Nanobody variants against a pyrroline-5-carboxylate reductase domain protein

The target was a pyrroline-5-carboxylate reductase catalytic N-terminal domain-containing protein from Pseudomonadota.

Target sequence: MNISIIGQGNMASAIKSHLQDAGHMVTLIGRDVPDTLDSLVILAIPYAAHQQFVADHQAKLSDKIIIDISNPVNFQTLDTLVVPQGESAASLLQQALPSSRILKAFNTTSAFMLNAKKVADRDAPTVLIAGDDADAKHTLITALQDSSLNAVDVGSLQQAKQLEALGMLQMYLVKNGITVKTGGFSLLGLTSDK

Starting nanobody (each chain numbered sequentially): QVQLQESGGGLVQPGGSLRLSCAASGLAVSNYNVGWFRQAPGKEREFVAMIWKGTDSTDYADSVKGRFTISRDNGKNTVYLQMDSLKPEDTAVYYCAANSILTNRYRRSSYYDSWGQGTQVTVSS

The two are predicted to dock like this:
């Protein structure tokens, strides 16, 4: 399928590589956002840029599946989510884009982990996917079918705040040298090869 | 306890049609991803089709696309596989399987933890 990624940073490049390996046509988009985006859009920009991006481009995002990969965190401390209590970056984005179908995904899998294709040289990374639209989650799950990544539907968009807390903890552990750069979390028990 | 029971298999000529049924008990099919697999003698189980929980979206193996249709009837708690334009290479035991967790590994038989006993489909002149 054709996939648009908004952003040109390390996460955008890592996600593009995985989606291209799975056989998709992927376009990285910088400052010049085209008038027409693909039906699946990965929003690979910092949380702090979300409000302005929506203000500038909301008409282009209408009726799209939008993947929020951000972590709305204080990057100096990595111990505080910078969203209102009970909200997530993804829930705020859904409120701002009511005709779009927002998914939370990729925020717990660092670019180092994605590029290595391993969590600390052990397990394939697992993309945890939260959202309210079943067809949107199906679209992302199917897009990752032929990738080296595991992908799991973890429930409604209410789970996005748990995923953002988990992403923050993963970044904290790496920043403080508690785990290696490719370190993070594995989800065990998804399949039984034995 | 979850139980799945396939029916509707049989002998059919090439170009013919069959409709398989997967009747469930101990689960509501609306809450599960339900797939069909098939196994020819001496071969591994292979993915045929799936219908997703929470939607009517479906997926098919390339070998059956356009010939087979999976559907769900929540009122009868049953999933169907309509098989049209049958070919000798469709000869196999057909199994239905269910899992409530959605992952991108749904084409692998190891993804599913609930299985029926199977129904034989034989396509021969």
């Amino acid at each position: 399928m054709n996939i648009s990624i908004i952003g040109q940073g390390n996460m955008a490049s890592a996600i593009k590589s995985h989606l291209q390996d799975a056989g998709h046509m992927v376009t990285l988009i910088g400052r010049d956002v085209p008038d027409t985006l693909d039906s699946l859009v990965i929003l690979a920009i910092p949380y702090a840029a979300h409000q302005q991006f929506v203000a500038d481009h909301q008409a282009k995002l209408s009726d799209k599946i939008i993947i929020d990969i951000s972590n709305p965190v204080n990057f100096q401390t990595l111990d505080t989510l910078v969203v209102p209590q009970g909200e997530s970056a993804a829930s705020l984005l859904q409120q701002a884009l009511p005709s779009s179908r927002i998914l939370k995904a990729f925020n717990t899998t660092s670019a180092f982990m994605l590029n290595a294709k391993k969590v600390a040289d052990r397990d394939a990374p697992t993309v945890l996917i939260a959202g309210d639209d079943a067809d949107a989650k199906h679209t992302l799950i199917t897009a990752l079918q032929d990738s080296s990544l595991n992908a799991v539907d973890v429930g409604s968009l209410q789970q996005a705040k748990q995923l953002e807390a988990l992403g923050m903890l993963q970044m904290y552990l790496v920043k403080n040298g508690i785990t290696v750069k490719t370190g993070g979390f594995s989800l065990l028990g998804l399949t039984s090869d034995k | 306890q979850v139980q799945l029971q396939e029916s509707g298999g049989g002998l059919v000529q090439p170009g013919g049609s069959l409709r398989l049924s997967c009747a469930a008990s101990g689960l509501a099919v609306s809450n599960y991803n339900v797939g069909w697999f098939r196994q020819a003698p001496g071969k591994e189980r292979e993915f045929v089709a799936m219908i997703w929980k929470g939607t009517d979206s479906t997926d098919y193996a390339d070998s059956v696309k356009g010939r087979f249709t999976i559907s769900r009837d929540n009122g009868k708690n049953t999933v169907y596989l309509q098989m049209d334009s049958l070919k000798p290479e469709d000869t196999a035991v057909y199994y239905c399987a269910a899992n409530s967790i959605l992952t991108n590994r749904y084409r692998r038989s190891s993804y599913y933890d609930s299985w029926g006993q199977g129904t034989q489909v034989t396509v021969s002149s």

All structures and binding outcomes were computed, and none was tested by experiment.

The first variant was p.Leu102Thr + p.Thr103Asn, in the binder's CDR3. Leu102 had rested against target Ile141 and Asp153, with a backbone hydrogen bond to the latter, and Thr103 against target Val152. The variant was predicted to bind far better than the starting design and became the baseline for subsequent replacements. Thr102 kept the Asp153 contacts but left Ile141, while Asn103 stayed on Val152 and added a hydrogen bond to the target Leu190 backbone. Binder Trp52, Thr55 and Tyr111 gained hydrogen bonds to target Thr142, His138 and Ser192, respectively, although some other contacts lapsed. The longer reach of the asparagine amide may have helped, but neither replacement was tested alone.

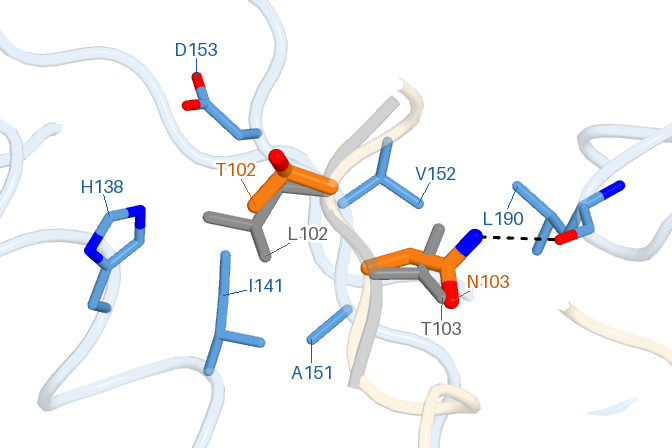
Replacements p.Leu102Thr + p.Thr103Asn near target Ile141, Val152, Asp153 and Leu190, with old side chains gray, new ones orange and target residues blue. The close-ups each come from a single predicted structure, whose polar contacts are dashed; the text goes by what most predictions agree on, which may be fewer bonds.

In p.Asn104Val + p.Arg105Leu, two polar binder residues became aliphatic. Asn104 had nestled against target Ile141, Gln145 and Asn150 and hydrogen-bonded to the backbone of target Leu144, Leu149 and Ala151. Arg105 had bonded to target Asn150 and the backbone of Ser147 and Leu149. Relative to the baseline, the pair made a much poorer predicted binder. No reliable binding geometry emerged, plausibly because hydrocarbon side chains cannot satisfy the target's exposed backbone groups.

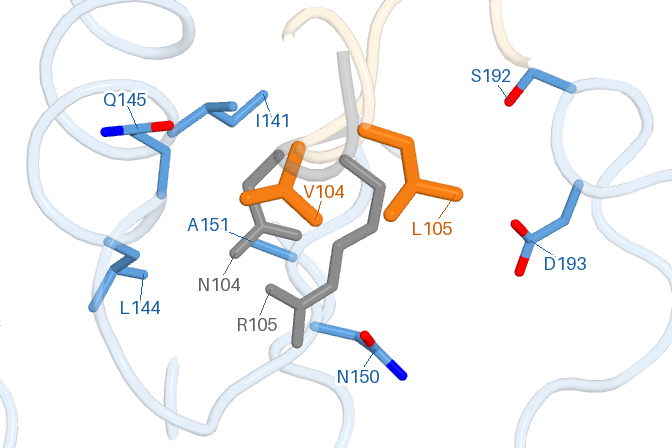
Replacements p.Asn104Val + p.Arg105Leu near target Ile141, Leu144, Asn150 and Ala151.

Further along CDR3, p.Ser110Tyr + p.Asp113His replaced a serine that shared a backbone hydrogen bond with target Ser192 and an aspartate that only grazed that residue. With these in place, the modelled binder appeared to underperform the baseline. His113 lay against target Asp193, but Tyr110 lost the backbone bond, and binder Asn103 lost its bond to target Leu190. The bulkier rings may have disturbed the fit against the target's C-terminal tail.

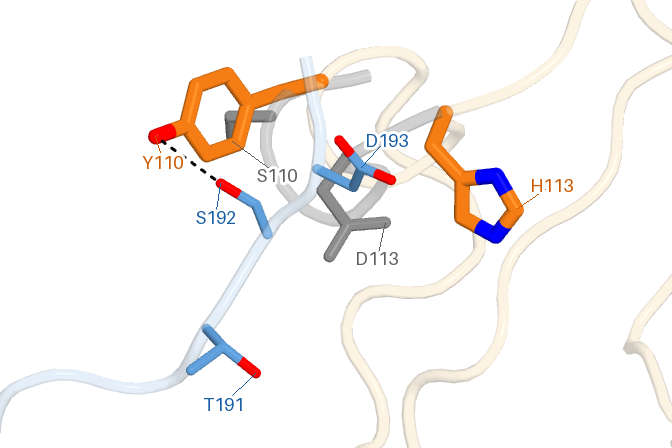
Replacements p.Ser110Tyr + p.Asp113His beside target Thr191, Ser192 and Asp193.

The p.Thr102Lys + p.Arg105Glu variant altered the binder threonine paired with target Asp153 and the arginine bonded to target Ser147, Leu149 and Asn150. The combination seemed to diminish predicted affinity sharply, and the binder could not be placed with confidence. Glutamate cannot donate hydrogen bonds to backbone carbonyls as arginine does, which may have outweighed any attraction between the lysine and Asp153.

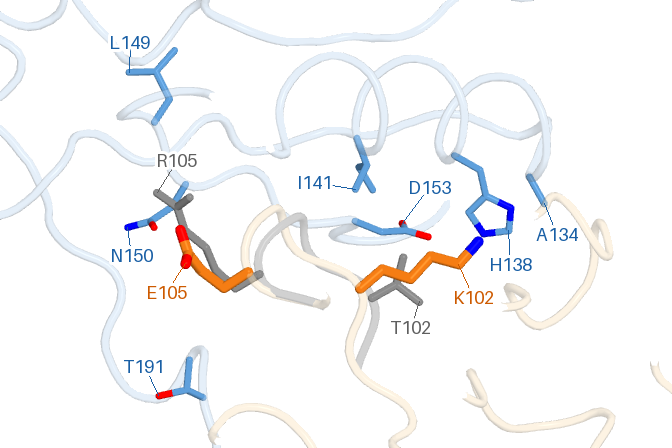
Replacements p.Thr102Lys + p.Arg105Glu overlaid on the baseline pose, near target Leu149, Asn150 and Asp153.

With p.Asn104Ile + p.Tyr106Gly, the binder exchanged the amide bonded to target Leu144, Leu149 and Ala151 and the ring lying on target Gln145. Given these replacements, it was expected to bind far worse. The model settled on no dependable complex. Isoleucine approximates asparagine in size but lacks its polar groups, and glycine may also have made the loop too flexible.

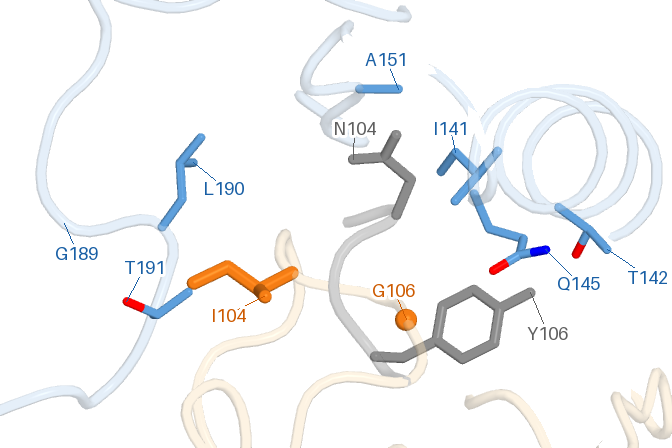
Replacements p.Asn104Ile + p.Tyr106Gly overlaid on the baseline pose, near target Ile141, Gln145 and Ala151.

The p.Asn104Ser + p.Arg107Tyr variant changed the same backbone-binding asparagine and binder Arg107, which had leaned on and hydrogen-bonded to target Gln145. Applied to the baseline, it yielded a much looser binder in the prediction. Tyr107 stayed against Gln145 and bonded to its backbone, whereas Ser104 retained only target Ala151, and several CDR2 contacts rearranged. Serine, although polar, was probably too short to bridge to target Leu144 and Leu149.

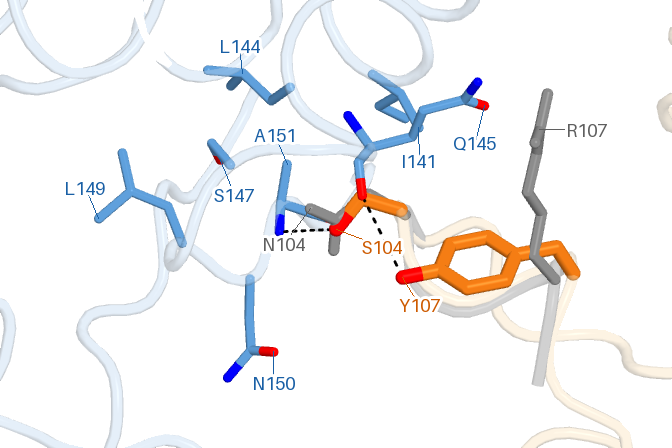
Replacements p.Asn104Ser + p.Arg107Tyr near target Leu144, Gln145, Leu149 and Ala151.

In p.Asn104Thr + p.Tyr111Thr, threonine replaced both the binder asparagine bridging target Leu144, Leu149 and Ala151 and the tyrosine whose backbone bonded to target Ser192. This variant was computed to bind far worse. Thr104 preserved most of the packing but hydrogen-bonded only to Ala151, and Thr111 merely brushed target Thr191. Binder Arg105 also lost its bonds to the target backbone. Filling the space at position 104 thus seemed insufficient without the amide, although the second replacement may have contributed.

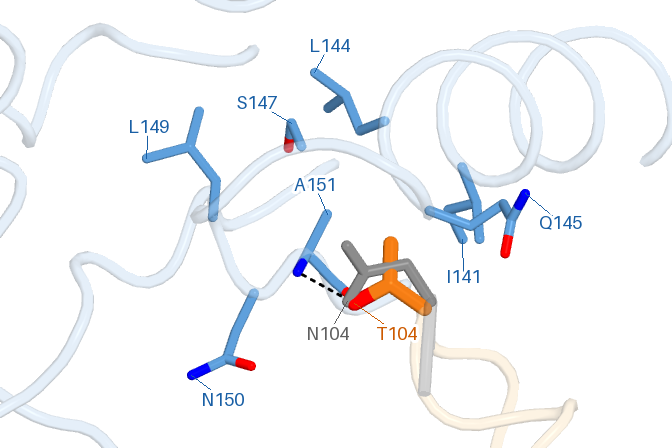
Replacement p.Asn104Thr among target Ile141, Leu144, Leu149 and Ala151.

The p.Tyr111Asp + p.Tyr112Arg variant placed charges at two binder positions near target Ser192, which Tyr111 had bonded through its backbone and Tyr112 had scarcely reached. Compared with the baseline, it was a far poorer predicted binder. Both new residues made only glancing contact with Ser192, the binder shifted on the target, and its Trp52 and Thr55 lost their hydrogen bonds to target Thr142 and His138. The tyrosines may have supported the shape of CDR3 more than they engaged the target.

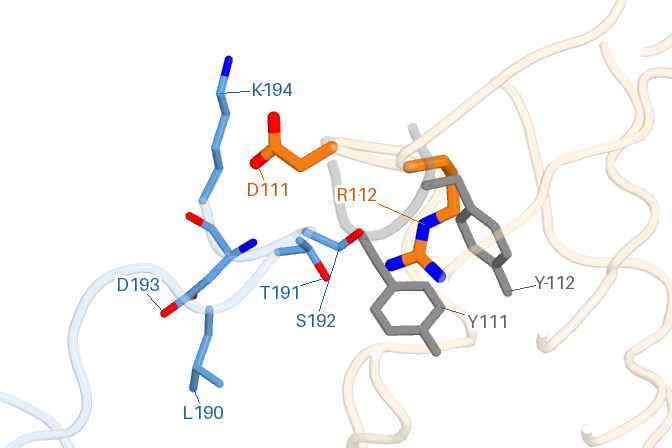
Replacements p.Tyr111Asp + p.Tyr112Arg beside target Leu190 through Lys194.

Next, p.Lys53Arg + p.Tyr106Lys changed a CDR2 lysine at the fringe of target His138 and the CDR3 tyrosine resting on target Gln145. With both in place, the binder appeared to fall far short of the baseline in predicted binding. Its position on the target was left uncertain, so no contacts explained the result. A flexible lysine may have been a poor substitute for the flat aromatic surface.

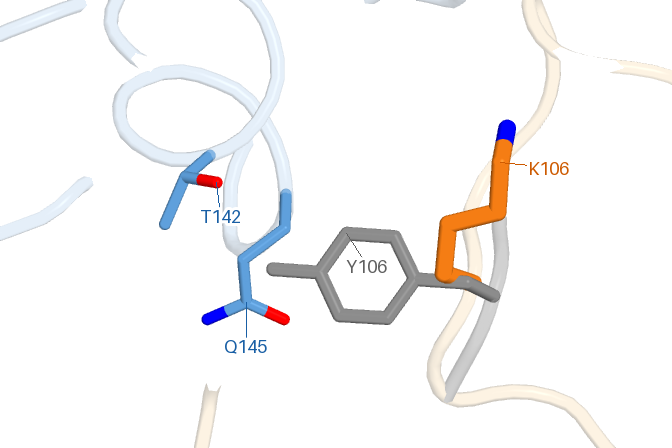
Replacement p.Tyr106Lys overlaid on the baseline pose, near target Thr142 and Gln145.

The p.Thr55Asp + p.Arg107Pro variant replaced binder Thr55, which had touched target Ala134 and Asp135 and bonded to His138, and the arginine bonded to target Gln145. The pair seemed to reduce computed affinity greatly and gave no trustworthy pose. Aspartate could have been repelled by target Asp135, while proline would have removed a hydrogen-bonding side chain and constrained CDR3.

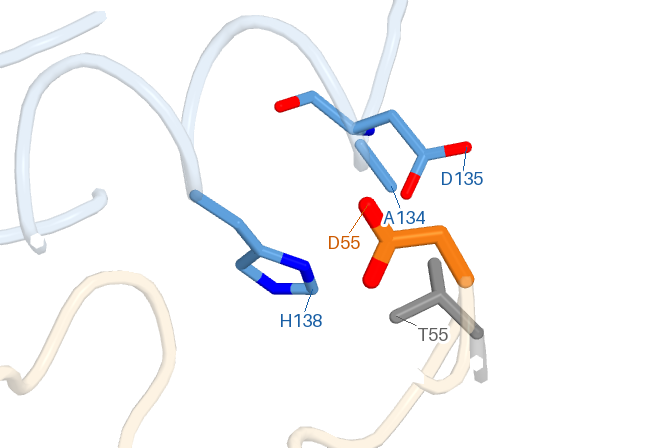
Replacement p.Thr55Asp overlaid on the baseline pose, near target Ala134, Asp135 and His138.

Two large binder side chains were exchanged in p.Trp52Gly + p.Arg105Asp. Trp52 had covered target His138 and Ile141 and bonded to Thr142, while Arg105 had engaged the target loop at Ser147 and Leu149. A binder given these replacements was expected to bind far worse, and no well-defined complex was found. Losing the indole against the helix and reversing the charge beside the loop were both plausible causes.

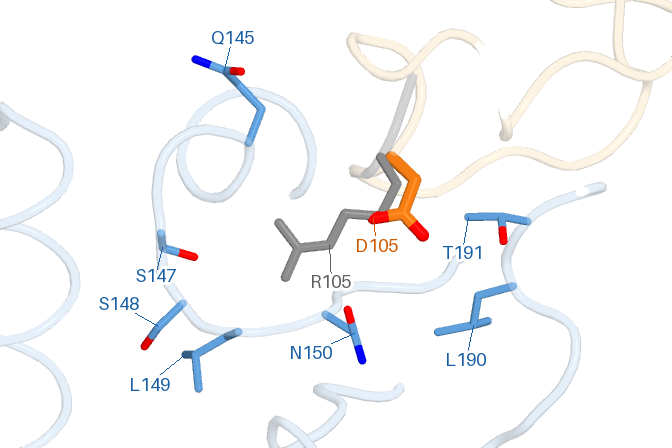
Replacement p.Arg105Asp overlaid on the baseline pose, near target Ser147, Leu149 and Asn150.

The p.Asn104Arg + p.Arg105Tyr variant put other hydrogen-bond donors at the two binder positions that had held the target backbone between Leu144 and Ala151. It yielded a far looser predicted binder, whose orientation remained unresolved. Donor groups alone were apparently not enough: arginine was probably too long for the asparagine site, and tyrosine could not reproduce the spread of bonds from a guanidinium group.

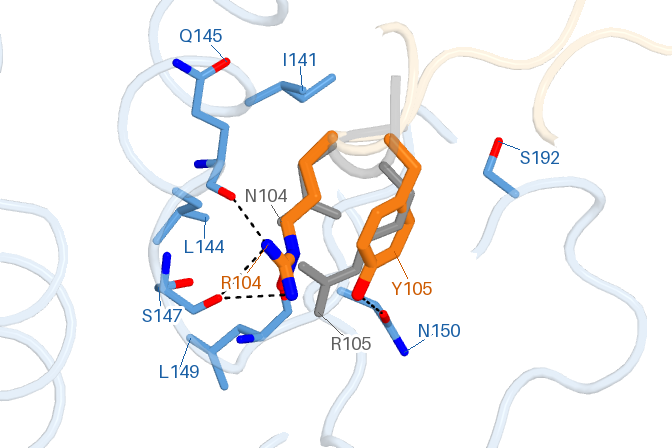
Replacements p.Asn104Arg + p.Arg105Tyr near target Leu144, Ser147, Leu149 and Asn150.

In p.Ser57Phe + p.Asn103Leu, hydrophobic residues replaced the binder serine bonded to target Asp135 and the asparagine that lay on target Val152 and bonded to Leu190. The variant was predicted to bind much worse. Phe57 settled against target His138 and Leu103 against Val152 and Leu190, but both hydrogen bonds disappeared, as did those of binder Trp52 and Thr55. The new packing, and added CDR3 bonds to target Gln145, apparently did not compensate.

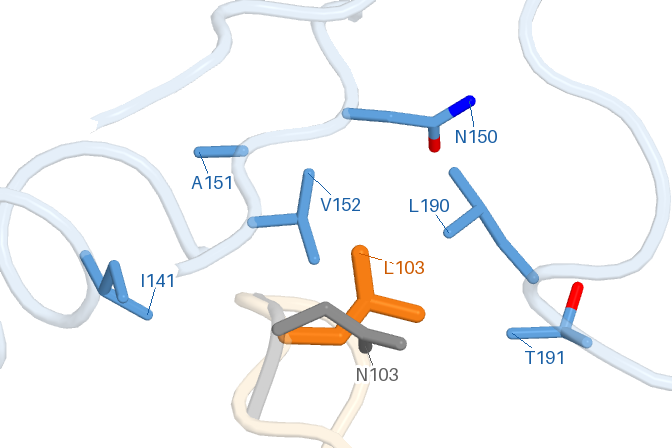
Replacement p.Asn103Leu near target Val152, Leu190 and Thr191.

The p.Thr102Arg + p.Arg105Gly variant introduced arginine where the binder met target Asp153 and removed the one bonded to target Ser147, Leu149 and Asn150. Relative to the baseline, this made a much poorer binder in the model, with no convincing placement. Glycine could offer no side-chain bonds to the target loop, and a positive charge elsewhere in CDR3 seemed unable to stand in for them.

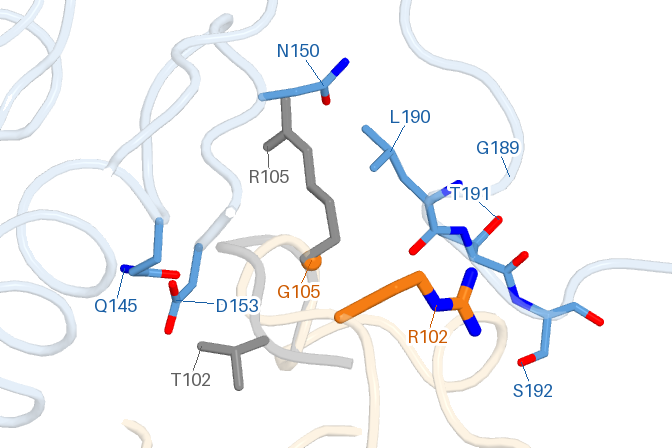
Replacements p.Thr102Arg + p.Arg105Gly overlaid on the baseline pose, near target Gln145, Asn150 and Asp153.

The p.Thr55Val + p.Asn104Leu variant roughly preserved side-chain shapes while removing the binder hydroxyl bonded to target His138 and the amide bonded to target Leu144, Leu149 and Ala151. With these in place, the binder was predicted to underperform the baseline by a wide margin. No reliable complex was obtained. Because size changed little, the result suggested that hydrogen bonding mattered at one or both positions.

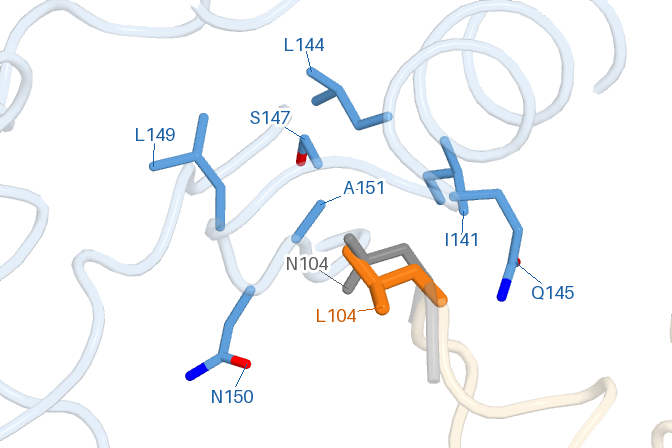
Replacement p.Asn104Leu near target Ile141, Leu144, Leu149 and Ala151.

In p.Thr102Arg + p.Arg107Thr, the binder residues contacting target Asp153 and Gln145, respectively, traded identities. The exchange seemed to lower predicted affinity steeply and left the binding mode undetermined. Arginine may have been too long for position 102 despite the nearby acid, or threonine too short to reach Gln145.

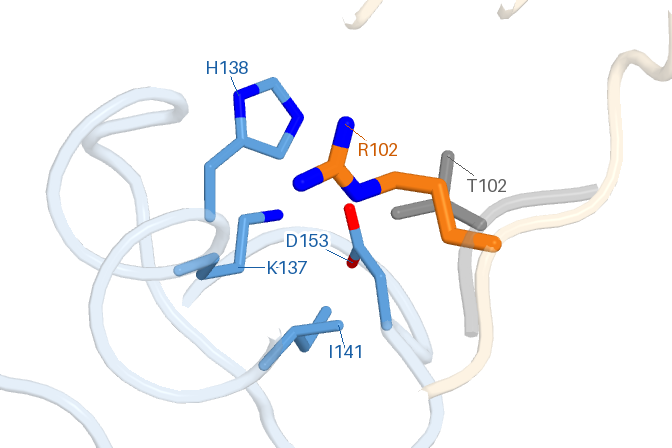
Replacement p.Thr102Arg overlaid on the baseline pose, near target Lys137, His138, Ile141 and Asp153.

The p.Gly54Glu + p.Thr55Ser variant altered CDR2, where Gly54 had made no consistent target contact and Thr55 had touched target Ala134 and Asp135 and bonded to His138. Given this pair, the binder was expected to bind better, and both replacements were kept. Glu54 now lay against Ala134, while Ser55 retained the Asp135 contact and the His138 hydrogen bond. Binder Tyr111 lost its bond to target Ser192. The pair may have spread contact across the end of the helix while preserving a useful hydroxyl, but their contributions were not separated.

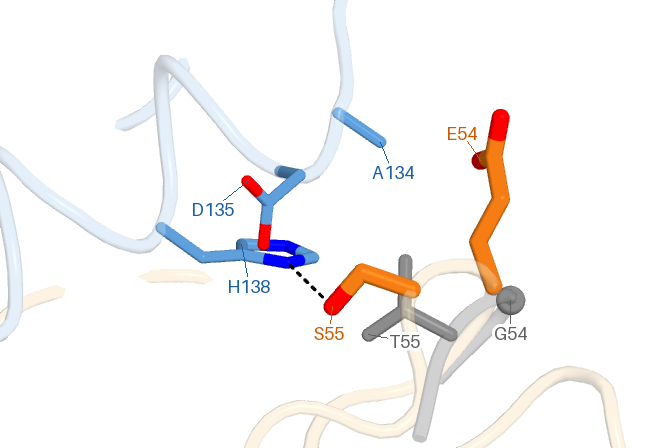
Replacements p.Gly54Glu + p.Thr55Ser beside target Ala134, Asp135 and His138.

The best design overall carried p.Gly54Glu + p.Thr55Ser + p.Leu102Thr + p.Thr103Asn. It was predicted to bind far better than the starting nanobody, with moderate confidence in the modelled interface.

Final sequence: QVQLQESGGGLVQPGGSLRLSCAASGLAVSNYNVGWFRQAPGKEREFVAMIWKESDSTDYADSVKGRFTISRDNGKNTVYLQMDSLKPEDTAVYYCAANSITNNRYRRSSYYDSWGQGTQVTVSS

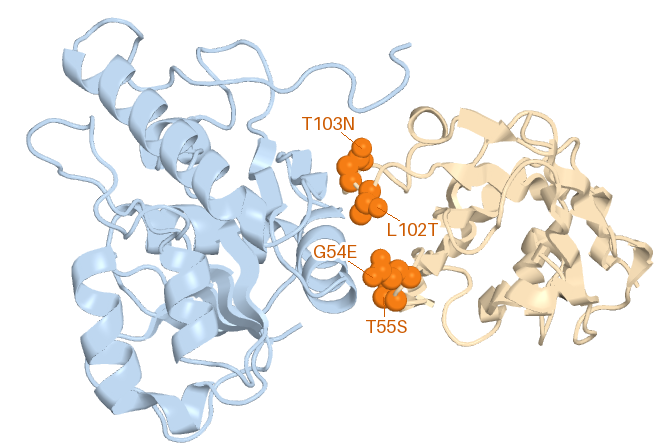
The whole final complex, with the target pale blue, the binder pale orange and side chains that differ from the start as orange spheres.

Taken together, the predictions favored a CDR3 that hydrogen-bonded to the target's exposed backbone. This meant threonine at binder position 102 against target Asp153, asparagine at 103 reaching target Leu190, asparagine at 104 bridging target Leu144, Leu149 and Ala151, and arginine at 105 engaging target Ser147, Leu149 and Asn150. Binder Tyr106 and Arg107 covered target Gln145, and a small serine at 110 paired with target Ser192. In CDR2, the predictions favored tryptophan at 52 against target His138, Ile141 and Thr142, glutamate at 54 beside target Ala134, and small hydroxyl side chains at 55 and 57 near target Asp135.

The predictions disfavored variants with shorter, longer or aliphatic substitutes for binder Asn104, any tested substitute for Arg105, long basic residues at 102, hydrophobic residues in place of hydrogen-bonding ones, or loss of the aromatic rings at 52, 106, 111 and 112. Because every variant carried two replacements, these preferences for individual positions remained inferences.